The target is NtaB, an NADH-dependent FMN reductase from Mycobacteriales.

Target sequence: MRRRPVRLGMAEHDTAQGAAAFESLVSLLDYPMFIVTTRAGDQQAGCLVGFSSQTSINPPRFLVGLSRRNRTFAVAAEATHLAVHVLPREELPVARLFGGETGDDTDKFAQCTWHAGPEGLPILDAAESWFVGRITHRFDVGDHVGHLLEPVAGSAPDELRELISFSDVRDVDPGHDA

The starting design is a 74-residue minibinder: EPEYFFPPLSEAERRELERLAEELAAAIEAEGRPDPYAELYLNWLRRQVEEGIADFEAEARVARELIEELRARR

The two are predicted to dock like this:
């Protein structure tokens, strides 16, 4: 237990106000959503993800947060790679499919078209762009585990159409309610 | 080369996660219906205990929630 300077309770009050302000701020933000898929042995899984970002240019690095409560995390814990997909807005039903999960079901992959890609990972046919990254590090970042990715394969168009964002899936995003 | 960046577990925390892992395993077997998520999470939890590193509060919360959910199914 770390000893703290004596305060008039202001520090705990300020922290609670800071957390409330942060929650208000993030509820107003909009940001790209991705679908992450992975495979380990004969198990595959995928989910809609908003807690992600490029974190390095040289070398290129991408960080993906997966909730411990998500089946995709549990499969990723046994995996070596993740596939990260960018979908155009026309494919919103696919994003909702991957965002509206119930516990068990691998039947998401029965409800969309996909093919085996690099490292045997499922690549969604609806994706306008995607990359496969090798998991180099796993980080404790709270109720999610961060997965640092080294990109090793991918497909990108000359330009992207309007992409799916958090505002398009606010009502079904499990990452938002993590 | 380390793949995992998690805090070290104290001896007491390690013992508690070991206890929760045993309770979870028992709950999985008692449920009788397959639950692939719970089985995979148990593997993760046991790995964290073996390595001696984990976010104790996060892992304990998830383990307890899973045990409760499995018992509620009977």
């Amino acid at each position: 237990m770390r000893r703290r300077p004596v305060r008039l309770g202001m520090a705990e009050h300020d922290t609670a106000q800071g957390a409330a302000a942060f929650e208000s701020l993030v509820s107003l933000l909009d940001y790209p959503m991705f679908i992450v898929t992975t495979r380990a042995g004969d198990q595959q899984a995928g989910c809609l993800v908003g807690f992600s970002s490029q974190t390095s240019i040289n070398p290129p690095r991408f960080l993906v947060g997966l909730s411990r409560r998500n089946r995709t995390f549990a499969v990723a814990a046994e995996a070596t790679h993740l596939a990260v997909h960018v979908l155009p807005r026309e494919e919103l039903p696919v994003a909702r499919l991957f965002g509206g999960e119930t516990g068990d079901d691998t039947d998401k992959f029965a409800q969309c078209t996909w093919h085996a890609g690099p490292e045997g990972l499922p690549i969604l046919d609806a994706a306008e762009s995607w990359f496969v990254g090798r998991i180099t590090h796993r980080f404790d970042v709270g109720d999610h585990v961060g997965h640092l990715l080294e990109p090793v394969a991918g497909s990108a168009p000359d330009e992207l159409r309007e992409l799916i964002s958090f505002s398009d899936v606010r009502d079904v995003d499990p990452g938002h309610d993590a | 080369e380390p793949e995992y960046f998690f805090p070290p577990l104290s001896e007491a925390e390690r013992r508690e996660l070991e206890r929760l892992a045993e309770e979870l395993a028992a709950a999985i077997e008692a449920e009788g219906r397959p639950d692939p998520y719970a089985e995979l999470y148990l593997n993760w939890l046991r790995r964290q205990v073996e390595e001696g590193i984990a976010d104790f509060e996060a892992e304990a919360r998830v383990a307890r929630e899973l045990i409760e959910e499995l018992r509620a199914r009977r």

The site spans a target strand from Ile135 to Asp140, nearby Val145, and a loop and helix from Arg68 to Glu78. Every structure and binding outcome described here is computed, not measured.

What does L40R do to the binder's second helix, where Leu40 rests against the target's Ala74, Val75 and Glu78?

Prediction: Computed binding goes down sharply, and the model cannot place the binder reliably. Arginine could in principle pair with Glu78, but its charged tip probably suits the nonpolar alanine and valine poorly.

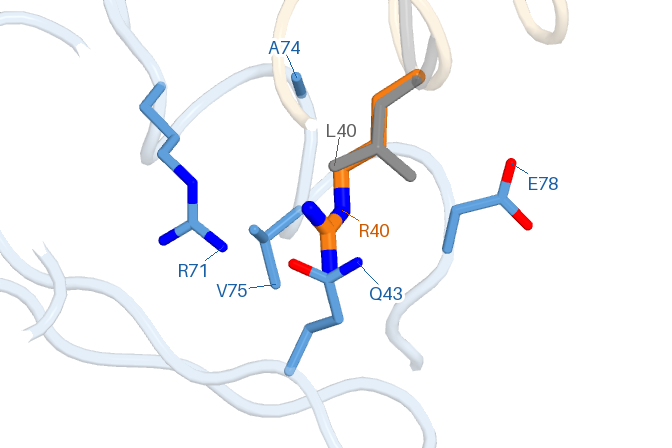
L40R overlaid on the earlier pose near target Ala74, Val75 and Glu78, with the old side chain gray, the new one orange and target residues blue. The close-ups each come from a single predicted structure, whose polar contacts are dashed; a bond that most other predictions lack is treated as absent in the text.

What about L40T/R61K, which replaces the same leucine along with Arg61, a third-helix residue that grazes the target's Asp143?

Prediction: The calculation strongly disfavors the pair and finds no dependable pose. Threonine may be too short and polar to replace leucine, though the two effects cannot be separated.

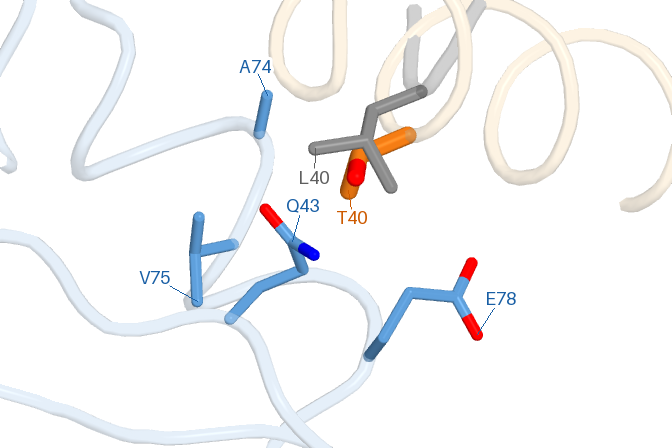
L40T beside target Gln43, Ala74, Val75 and Glu78.

How does N43D fare, given that Asn43, in the binder's second helix, only brushes the target's Glu78?

Prediction: The variant is far less likely to bind, by the model, and its placement is uncertain. A new negative charge near Glu78 plausibly causes repulsion.

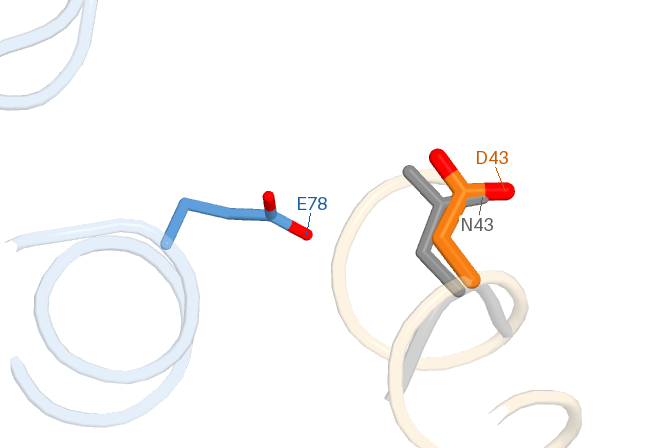
N43D overlaid on the earlier pose near target Glu78.

What follows from P7I, where Pro7, in the loop after the binder's strand, lies against the target's Asp140?

Prediction: Computed binding goes down steeply, with no trustworthy arrangement of the chains. Proline's ring restricts the backbone and may hold the loop in shape.

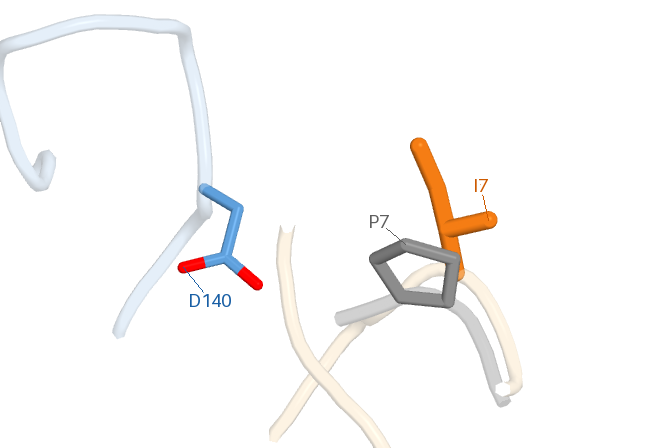
P7I beside target Asp140.

What does E3K/F5I do to the binder's strand? Glu3 makes a salt bridge and backbone hydrogen bond with the target's Arg138, while Phe5 touches His137 and Phe139 and pairs its backbone with Arg138 and Asp140.

Prediction: Computed binding goes up, and this becomes the running best. Lys3 gives up the salt bridge but keeps the backbone bond, adds another to the target's Thr136 and leans on His137. Ile5 preserves the phenylalanine's contacts, and the binder's Trp44 now reaches the target's Val145. Longer strand pairing and isoleucine's preference for strands could both help, but neither substitution is tested alone.

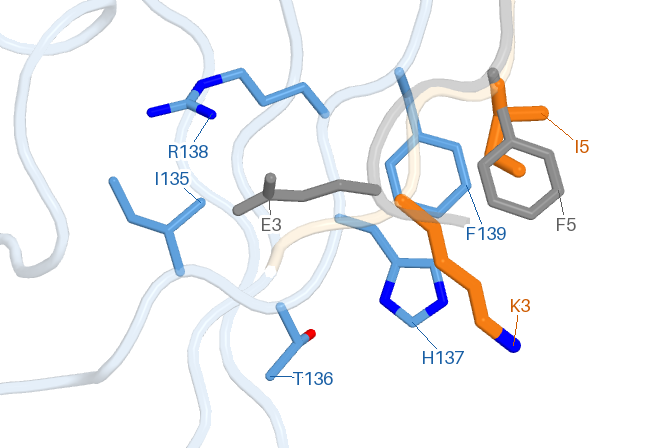
E3K/F5I along target Ile135 through Phe139.

And P2R, near the binder's N-terminus, where Pro2 sits against the target's Ile135 and Thr136?

Prediction: This is heavily disfavored by the calculation, which settles on no convincing complex. A flexible, charged side chain may be a poor substitute for a compact ring beside Ile135.

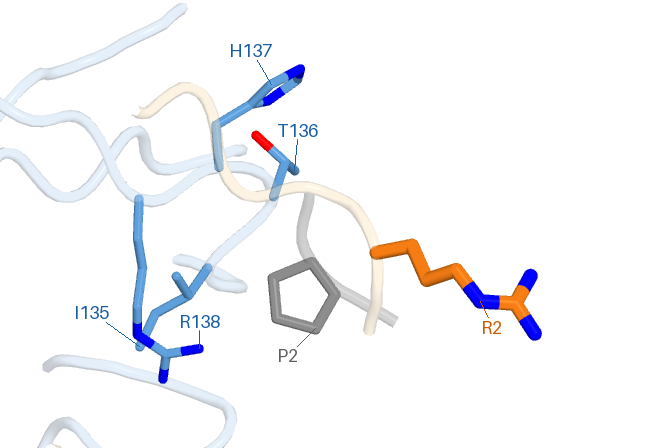
P2R overlaid on the earlier pose near target Ile135 through Arg138.

What happens with R61E, a charge reversal at a binder position that has no lasting contact with the target?

Prediction: The variant is more likely to bind, by the model, and is carried forward. Glu61 forms a salt bridge with the target's Arg69, so the gain probably comes from presenting an opposite charge to this arginine-rich loop.

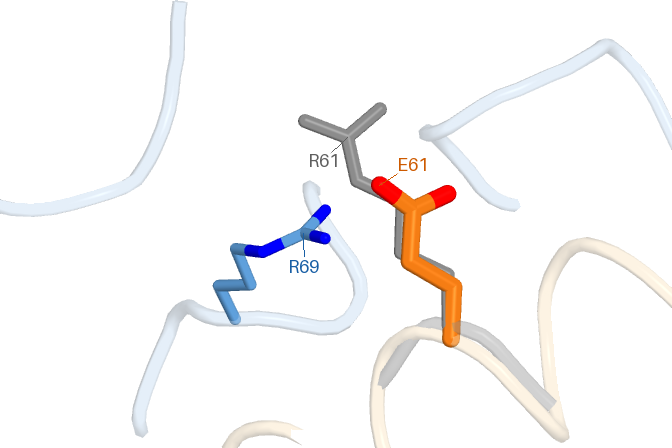
R61E beside target Arg69.

How does D55N play out in the loop before the binder's third helix, where Asp55 touches the target's similarly charged Asp140?

Prediction: The calculation favors it, and it joins the running best. Asn55 stays against Asp140 and hydrogen-bonds to it, although the binder's Tyr41 loses contact with the target's Phe73. The amide likely turns repulsion into attraction with little change in size.

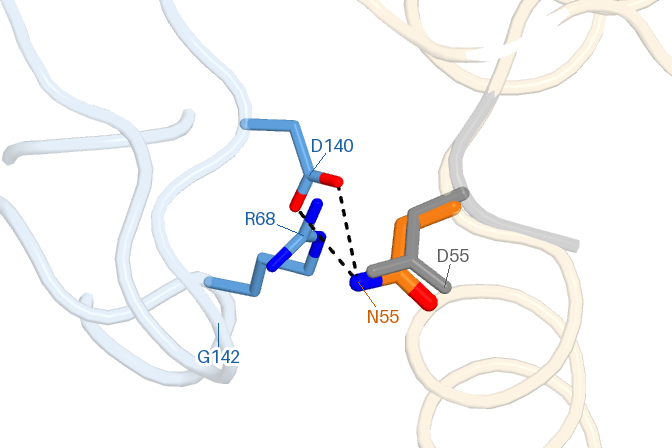
D55N among target Arg68, Asp140 and Gly142.

What comes of I5T/L40N? The binder's Ile5 lies on the target's His137 and Phe139, and Leu40 on its Ala74, Val75 and Glu78.

Prediction: Computed binding goes down by a wide margin. Thr5 still touches Phe139 and bonds to Arg138, but loses His137 and the backbone bond to Asp140. Asn40 hydrogen-bonds to the target's Gln43, yet keeps only Ala74 of its former partners. Lost nonpolar packing at either position could be responsible.

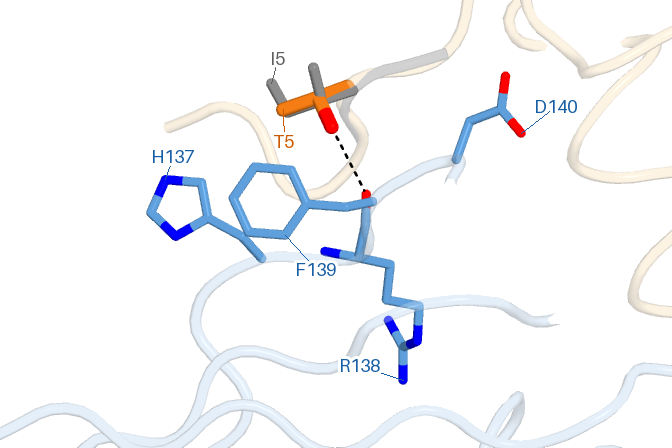
I5T beside target His137, Arg138, Phe139 and Asp140.

What is the effect of W44V, where Trp44, in the binder's second helix, spans the target's Phe73, Ala77, Arg138 and Val145?

Prediction: The design becomes much less likely to bind, by the model. Val44 reaches only Phe73. The binder's Tyr41 regains that residue too, while its Val62 loses the target's Arg68. Valine seems too small to bridge the target's helix and sheet.

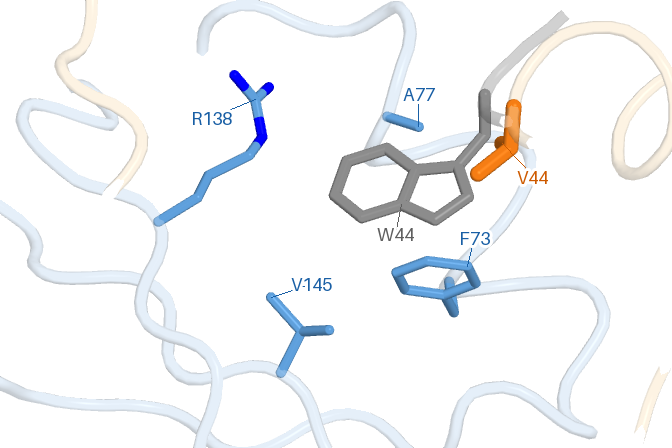
W44V facing target Phe73, Ala77, Arg138 and Val145.

Where does F6L/N55Q lead? The binder's Phe6 covers the target's Arg138, Phe139, Asp140 and Val145, and Asn55 hydrogen-bonds to Asp140.

Prediction: The pair is strongly disfavored by the calculation. Both new residues merely touch Asp140, and the hydrogen bond disappears. Leucine may lack the ring's breadth and glutamine may be too long, but their shares of the loss are unknown.

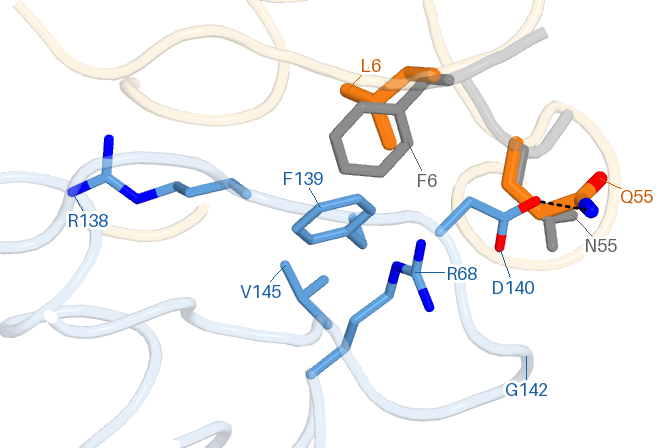
F6L/N55Q near target Arg138, Phe139, Asp140 and Val145.

What if P7H puts histidine where the binder's proline meets the target's Asp140?

Prediction: Computed binding goes down greatly. His7 keeps no stable contact with the target. Since isoleucine also fares badly here, proline's particular shape appears to matter.

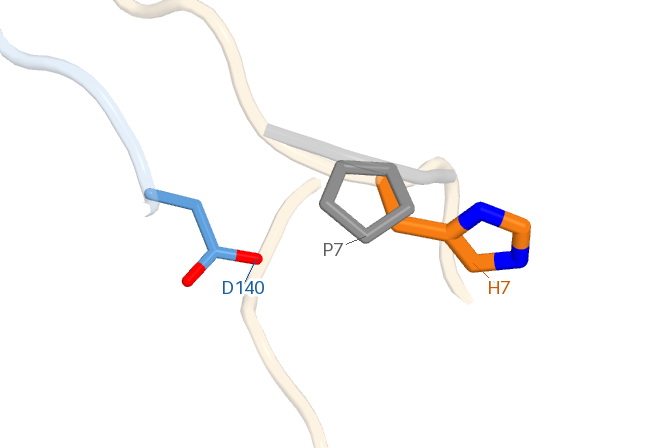
P7H beside target Asp140.

What does E59M do to the binder's third helix, where Glu59 lies along the target's Arg68 and forms a salt bridge with it?

Prediction: The calculation disfavors it severely and leaves the binding position unresolved. Methionine has length but no charge, which suggests that the salt bridge is important.

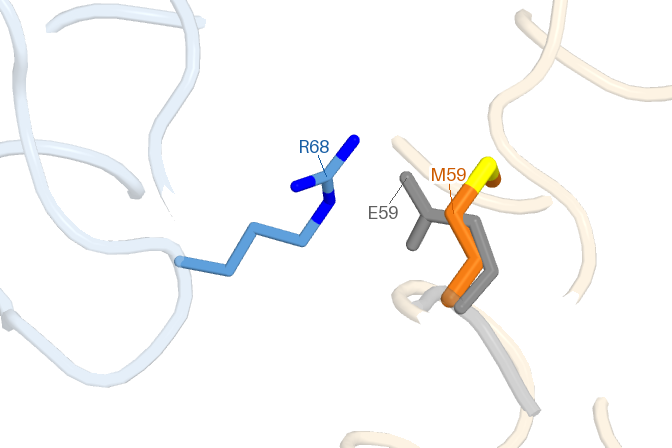
E59M overlaid on the earlier pose near target Arg68.

How about P2Q/V62A, with the binder's Pro2 on the target's Ile135 and its third-helix Val62 on Arg68 and Arg69?

Prediction: The variant is less likely to bind, by the model. Gln2 keeps Ile135 and adds a hydrogen bond to Arg138, but Ala62 retains only Arg68. Among other shifts, the binder's Tyr37 slips off the target's Arg69 and Asn70, and the binder's Arg73 nears the target's like-charged Arg71. Looser packing on this loop or the loss of proline's rigidity could explain the decline.

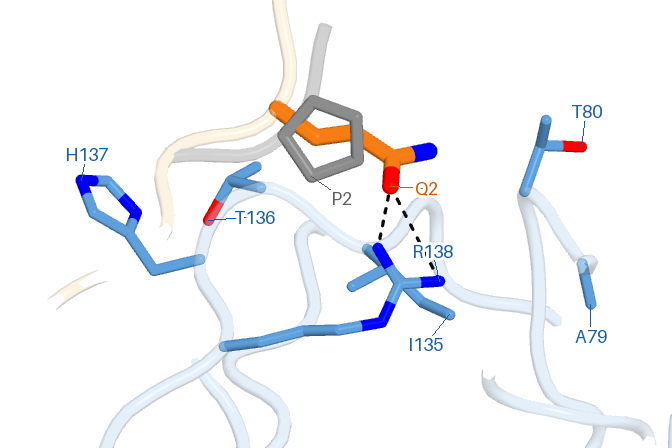
P2Q near target Ile135, Thr136, His137 and Arg138.

What does L40N do alone, replacing the binder's leucine that lies on the target's Ala74, Val75 and Glu78?

Prediction: Computed binding goes down. Asn40 again touches Ala74 and hydrogen-bonds to the target's Gln43, which apparently does not make up for losing Val75 and Glu78. The drop is smaller than with I5T/L40N, implying that Thr5 carries a cost of its own.

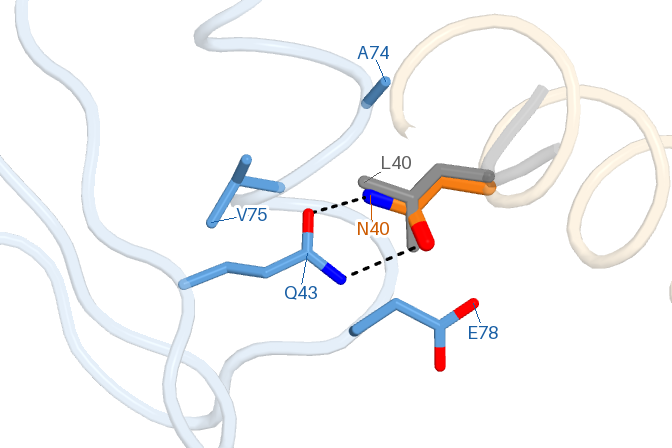
L40N beside target Gln43, Ala74, Val75 and Glu78.

The best design overall carries E3K/F5I/D55N/R61E. It is far more likely to bind than the start, by the model, and its interface is predicted with confidence.

Final sequence: EPKYIFPPLSEAERRELERLAEELAAAIEAEGRPDPYAELYLNWLRRQVEEGIANFEAEAEVARELIEELRARR

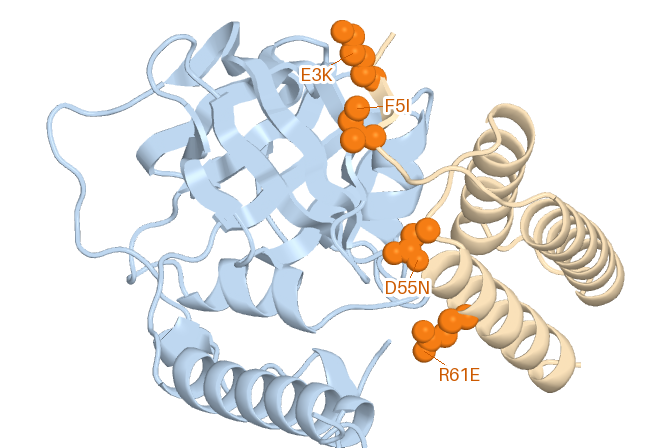
The final complex, with the target pale blue, the binder pale orange and side chains that differ from the start as orange spheres.

What does this target want from a binder?

The predictions favor a short strand whose backbone pairs with the target's Thr136, Arg138 and Asp140. In the binder, Lys3 and a nonpolar Ile5 serve well together, flanked by Pro2, the broad ring of Phe6, and Pro7. The second helix does best with nonpolar Leu40 on the target's Ala74 and Val75 and bulky Trp44 reaching from Phe73 to Val145. It also keeps Tyr37 against the target's arginine-rich loop and Arg47 paired with Glu78.

The calculations also favor complementary polar groups: the binder's Glu59 for the target's Arg68, Glu61 and Glu65 for Arg69, with Val62 touching both arginines, and neutral Asn55 for Asp140. They argue against acidic residues at binder positions 43 and 55, polar ones at 5 and 40, shrinking Trp44, removing Glu59's charge, or replacing either proline flanking the strand.